The site on this target, a putative hydrolase or acyltransferase of the alpha/beta superfamily from Paenibacillaceae, mixes small nonpolar side chains with acidic and basic ones. A binder has to cover the greasy patches while leaving the neighboring charges either paired or in water.

Target sequence: MSEPISIAASRIRAASGAELAYLTYGRKRREADPAVVLLHGFCGSSAYWEETLPHLEGSGLYIVPDLRGHGLSEAPAGTVYAMEEFADDLLRLLDALGEREAIVLGHSLGGYITLAFAGKHPDRLRGFGLVHSTPLPDTEEAKAGRDKTAKRLLAEGAAPFVNELAPKLFAAENRERMPDKVARTAAIGLGVSPAGAAATALGMKARPDRSGVVRSASVPVLLVAGEGDAVVAPERTFIDAEGPNVRRVLLAGCGHMSMMEAPAKLAEAIAGFTEWVISGQA

Starting minibinder, 66 residues: MREISVEADIYDAPQYDKVLLRFWIYYPDRKRRRFLRSKLVKDREEADRLIEYFKENPEKLPEYLR

Predicted structure:
Amino acid sequence: MSEPISIAASRIRAASGAELAYLTYGRKRREADPAVVLLHGFCGSSAYWEETLPHLEGSGLYIVPDLRGHGLSEAPAGTVYAMEEFADDLLRLLDALGEREAIVLGHSLGGYITLAFAGKHPDRLRGFGLVHSTPLPDTEEAKAGRDKTAKRLLAEGAAPFVNELAPKLFAAENRERMPDKVARTAAIGLGVSPAGAAATALGMKARPDRSGVVRSASVPVLLVAGEGDAVVAPERTFIDAEGPNVRRVLLAGCGHMSMMEAPAKLAEAIAGFTEWVISGQA
Amino acid sequence: MREISVEADIYDAPQYDKVLLRFWIYYPDRKRRRFLRSKLVKDREEADRLIEYFKENPEKLPEYLR
């Protein structure tokens, strides 16, 4: 029987003064092994990983934060949260936990943050990955969508937005096959600060093209895409990146939420990547 | 530990015109939980009836969730 998951009861204080919540799962197999950070997506929380983490038992130490403005973390003041500010939060978390180097894997928004971190603090990474994310900037249409999202969150709060968003994150067939997971995804989103989520949306809008970070990486890189992902098409995740340090994984039967849609298969990819990084075979 | 408990959360699921009922085991001495499973149920009245029933019959919950 797998180890039970902690509540995100642990706290650190970011440079902004905001208190950020996190949980840990598992333990390092060897003290020198890097921890693995799992970063959730927009309007998510550490709870996104609740079905995936049990499948990762024995594969390492996982650090799973609630991003600023999400879950149990505070939302610092500001109308825009740049991806670099989330990256600074991550740096503070790693420093507080004594983690000199880590593996960082980011889902959607979490992937944008991962790349900002990799660009700014490459010496802190043993490897990194994108899970249903992209190194590319928003198209002009997507940028306009971010403005509308921010206005809606500020005007109406989180509930109308997250309830509409959640089904769209799943592969079309999975909306009927796993309605409880769609509902859980929406319920998790209710914990977002509307102002924090609006600031996050505008930060996503402002991000630069970071495909160069992926293409020039000297550490192992994991790219995971869902075959039915209508939010981030697989080609926008993979960007034709190739090399001995790059692993590409395409998950059949999954959309944007493989941590819900196929938690065991996603865990297999994560654990395999972690072992590859630790073994030095990259 | 007599503080180990089966807990349930209820969330609206307007996408399906239903209610999401989530069951988990809470371990307060370790500040940890184990997710059991969730079910969509008809409405809050049904969710409340099920929660009350499983408070009184916790041994029946594993079969219900299968």

All structures and binding changes here are computed, and none is confirmed by measurement. Each mutant is made from, and compared with, the best design so far, called the parent.

The R32E, R34E, L40M mutant looks, in prediction, like a worse binder than the parent. Binder L40 rests against target P179 and D180, while neither arginine has a steady partner. The mutant cannot be placed reliably, so the charge reversals and the more flexible methionine both remain possible causes.

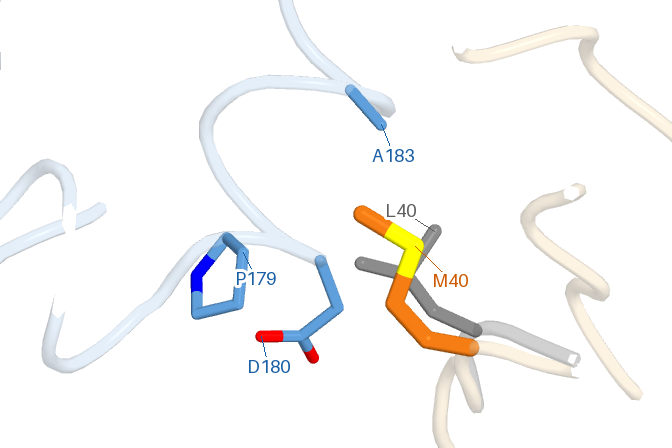
L40M near target P179, D180 and A183, with the mutant overlaid on the parent's pose and the old side chain gray, the new one orange and target residues blue. The close-ups each come from a single predicted structure, whose polar contacts are dashed; the text goes by what most predictions agree on, which may be fewer bonds.

Swapping in R22S, R34T and L40Y presumably makes the binder inferior to the parent in modelled binding. Binder R22 forms a salt bridge with target E50 but also lies against the like-charged target R184. Serine is too short to reproduce that bridge, and tyrosine puts a bulky ring where leucine met target P179. Without a dependable pose, no swap can be singled out.

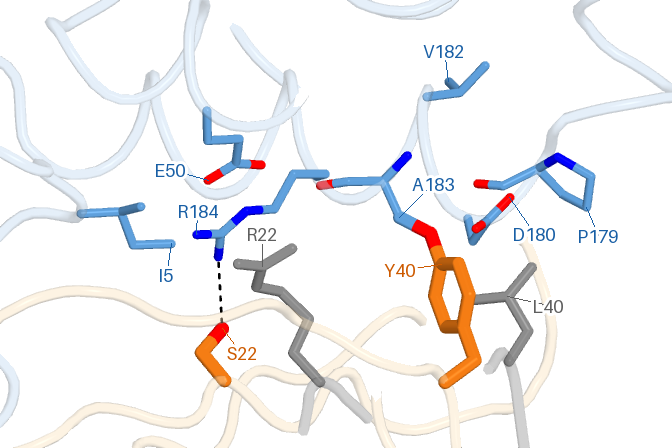
L40Y and R22S with target E50, P179, D180 and R184.

The L20I, Y26M mutant is predicted to engage the target less strongly than the parent. Binder L20, on the second strand, touches target D180, A183 and R184, whereas binder Y26 makes no lasting contact. Isoleucine branches closer to the backbone and may fit this helical surface less well, though the mutant's placement is uncertain.

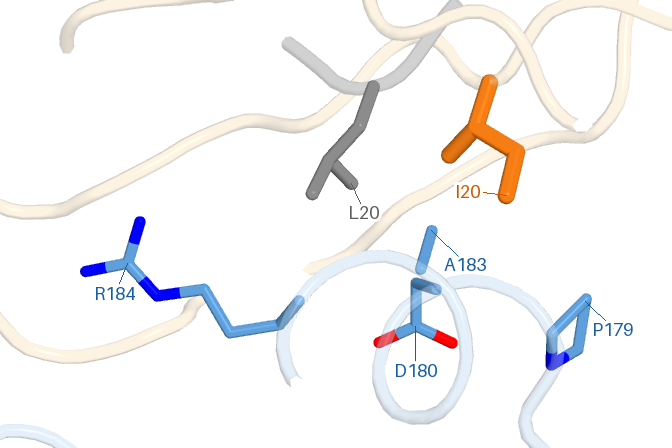
L20I beside target P179, D180, A183 and R184.

With Q15F, R22I and L36S, predicted affinity rises far above the parent's, and this mutant becomes the parent. Binder Q15, in a loop, hydrogen-bonds to target N163 and touches P167; phenylalanine gives up that bond but spreads across target N163, P167, V182, A183 and A186. Binder I22 trades the salt bridge and the like-charge pairing for contact with target I5. Binder S36 hydrogen-bonds to target E50 and R184, where leucine had no steady partner.

The pose shifts too, bringing binder Y11 onto target S2 and L190, and binder W24 onto target I5. Broader nonpolar burial, less repulsion and new hydrogen bonds may all contribute, but their shares cannot be separated.

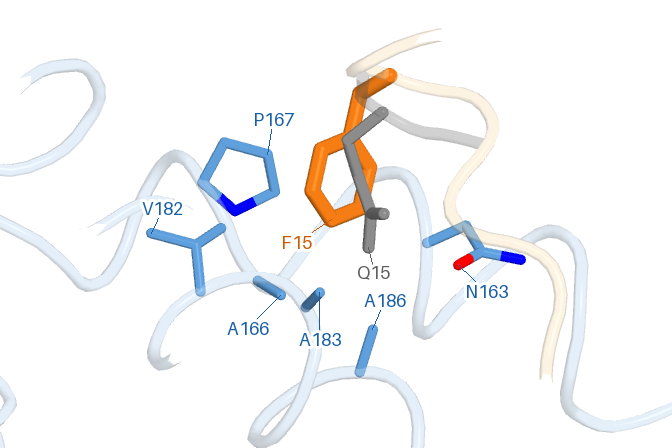
Q15F among target N163, P167, V182, A183 and A186.

After Y11F, Y16R and R37E, computed binding deteriorates. Binder F11 keeps the tyrosine's contacts, and position 37 loses only glancing ones. Binder R16 preserves the hydrogen bond to the backbone of target R175 and adds a salt bridge with E176, but no longer covers V182. An exposed ion pair may be poor compensation for the ring's packing.

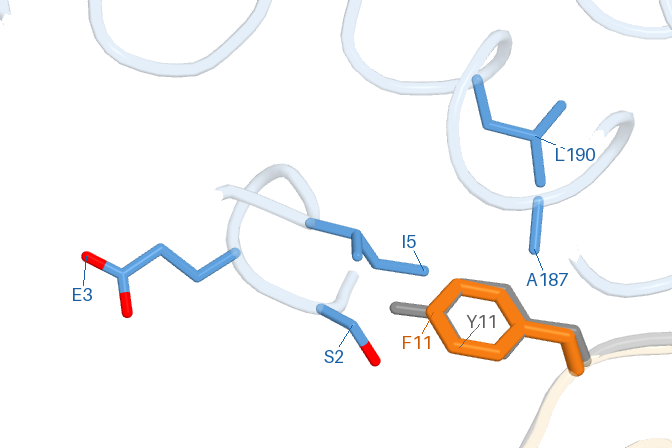
Y11F with target S2, I5, A187 and L190.

The L20M, R34H, R37G mutant looks like a weaker binder than the parent in the model. Methionine keeps target A183 but exchanges R184 for D180, and the faint contacts of both binder arginines vanish. Binder S36 also loses its hydrogen bonding to target E50, perhaps because the adjacent glycine loosens the loop. A new salt bridge from binder R33 to target E3 apparently does not make up the difference.

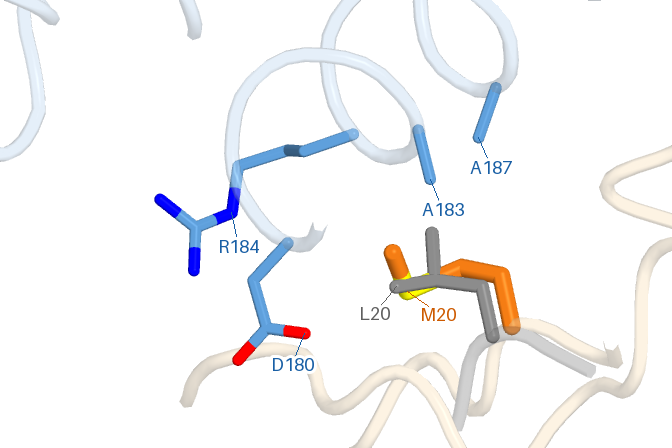
L20M beside target D180, A183, R184 and A187.

Y16N with R33L presumably leaves the binder inferior to the parent in predicted binding. Binder Y16 bonds to the backbone of target R175 and lies over P179 and V182, while the shorter asparagine only grazes target P179 and A183. Binder L33 picks up target L23, so the missing tyrosine is the likelier cause.

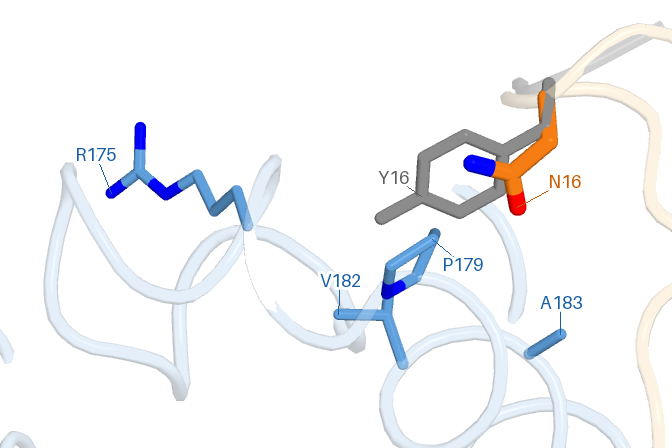
Y16N with target R175, P179, V182 and A183.

The P14N, K39F, L40P mutant is expected to engage the target far less strongly than the parent. Binder P14 sits against target N163, binder K39 brushes target D180, and binder L40 combines packing with a backbone hydrogen bond to that aspartate. Proline has no amide hydrogen and suits strands poorly, which may matter here, but no trustworthy pose is available to check.

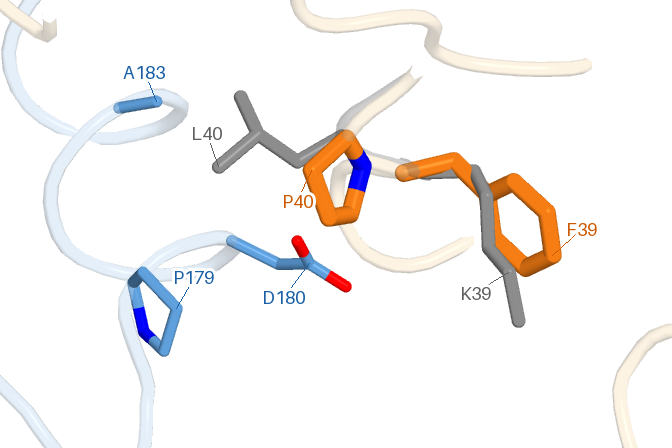
L40P and K39F, overlaid on the parent's pose, near target P179, D180 and A183.

For Y16L, I22R and R34Y, predicted affinity sinks far below the parent's. Leucine lacks the tyrosine's hydroxyl and its reach toward target R175, and arginine puts a charge where binder I22 meets target I5. Binder R34 has only a marginal contact to lose. These explanations rest on the parent alone, since the mutant finds no convincing placement.

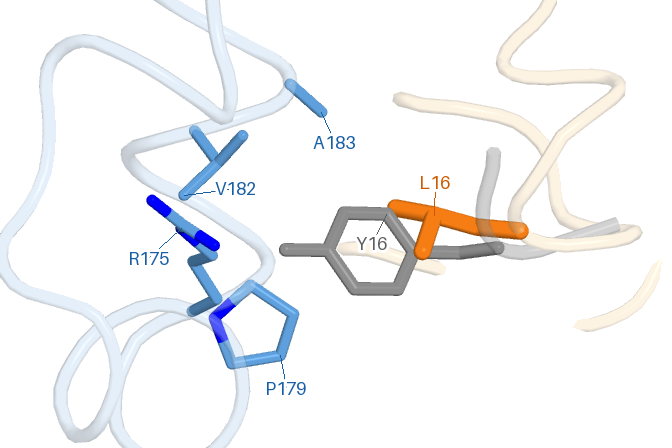
Y16L, overlaid on the parent's pose, near target R175, P179 and V182.

After Y11F, I22R and S38Q, modelled binding deteriorates sharply. Binder R22 regains the salt bridge with target E50 but again approaches target R184. Binder Q38 hydrogen-bonds to target D180 in place of R184, and binder F11 lets go of target S2. As the pose shifts, binder S36 loses its bond to target R184 and binder W24 leaves target I5. A plausible reading is that the target arginine suffers from losing polar partners while gaining a positive neighbor.

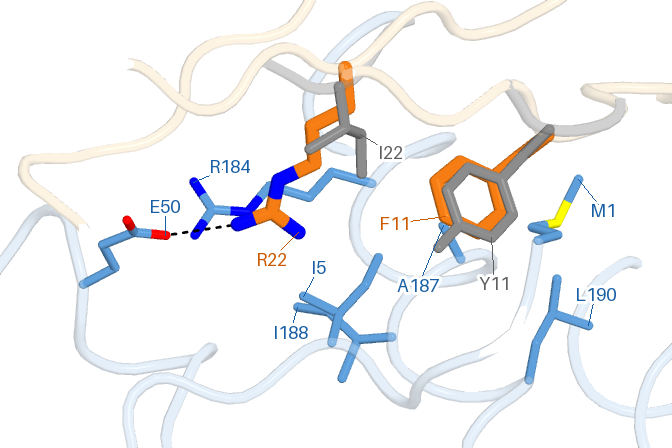
Y11F and I22R with target I5, E50, R184, A187 and L190.

The P14G, R37I, K39N mutant looks, by computation, like a far worse binder than the parent. Binder R37 and K39 only skim the target, while binder P14 leans on target N163. Glycine removes that side chain and may slacken the loop carrying binder F15 and Y16, although the mutant's pose is too uncertain to show it.

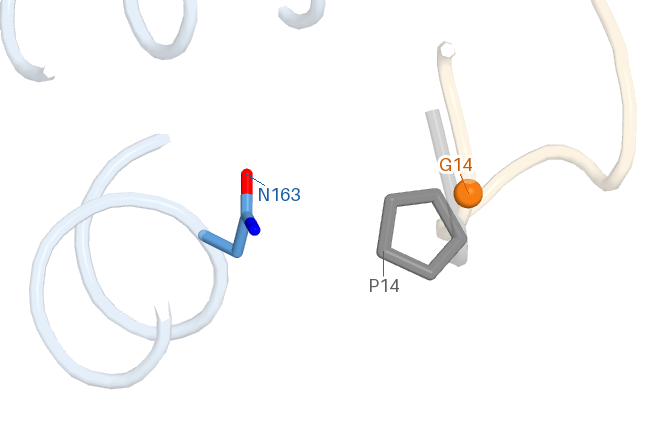
P14G beside target N163.

R33K with F35L presumably makes the binder superior to the parent in predicted binding, and both swaps carry forward. Binder R33 grazes target Y25 and E57, whereas lysine has no steady partner. Binder F35 lies against target E50, which leucine hardly reaches. The contacts do not explain the gain.

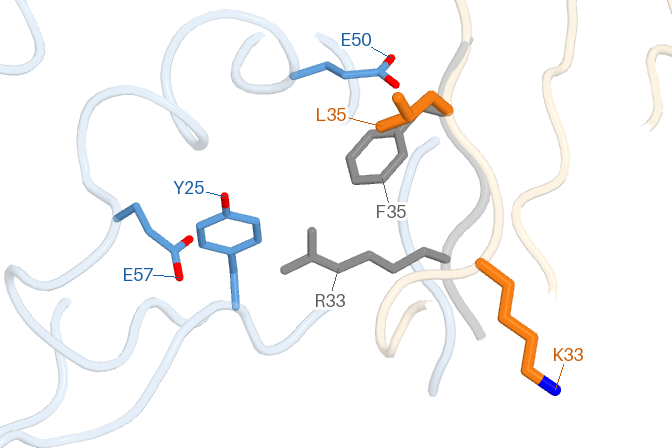
R33K and F35L with target Y25, E50 and E57.

The D9Q, L20D, L35R mutant is predicted to engage the target far less strongly than the parent. Binder Q9 loses the hydrogen bond to target S2, binder R35 finds no partner, and binder S36 stops bonding to target E50. Binder D20 keeps target A183 but drops R184. Putting a carboxylate in leucine's place, near target D180, probably costs both desolvation and repulsion.

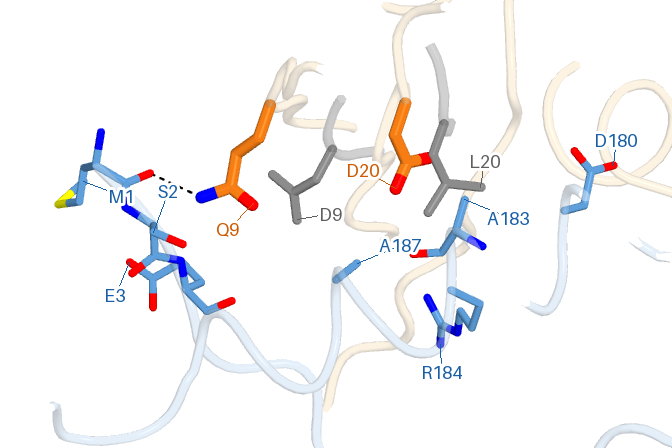
L20D and D9Q with target S2, E3, D180, A183 and R184.

With Y26V, K31R and K55R, computed affinity probably rises above the parent's, and the swaps are kept. None of these positions holds a steady target contact before or after, so any effect seems indirect. Binder I22 moves from target I5 to R184, binder R34 settles on I5 as binder W24 leaves it, and the backbone of binder L35 bonds to target R184. Binder S36 gives up its backbone bond to target E50. Why the swaps cause this rearrangement is unclear.

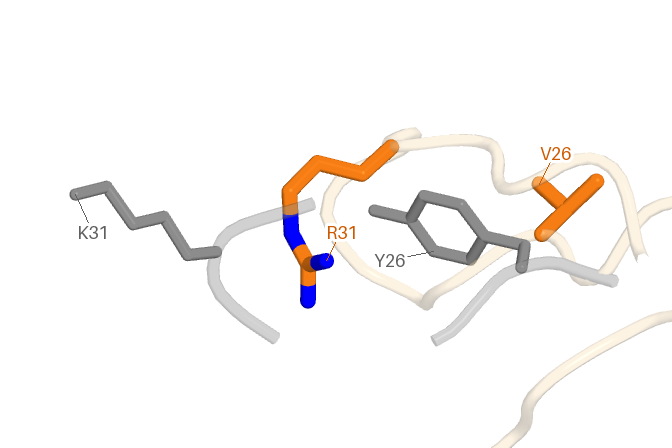
K31R and Y26V, with the old binder overlaid on the new pose and no target residue close enough to draw.

This mutant is the best design overall, with a confidently modelled interface and predicted binding far better than the start. It carries Q15F, R22I, Y26V, K31R, R33K, F35L, L36S and K55R.

Final sequence: MREISVEADIYDAPFYDKVLLIFWIVYPDRRRKRLSRSKLVKDREEADRLIEYFRENPEKLPEYLR

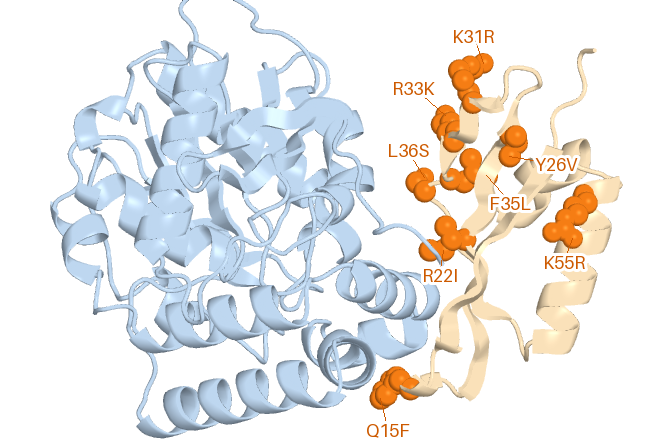
The whole final complex, with the target pale blue, the binder pale orange and side chains that differ from the start as orange spheres.

The predictions favor nonpolar cover along the target from P179 to L190. On the binder, that means Y11 over target I5, A187 and L190, a leucine at 20 on target A183 and R184, and a leucine at 40 on target P179, D180 and A183. They also favor a binder loop with rigid P14 on target N163, aromatic F15 on target P167, and Y16 covering target P179 and V182 while bonding to the R175 backbone. Around target R184 they prefer neutral binder partners: I22 for packing, and S38 and the backbone of L35 and S36 for hydrogen bonds. Binder R34 adds a salt bridge with target E3.

The predictions disfavor mutants that return arginine to binder position 22, put an acid at 20 or a proline at 40, or otherwise replace P14, Y16 or L20. Because every swap comes in company, these preferences for single positions remain inferences.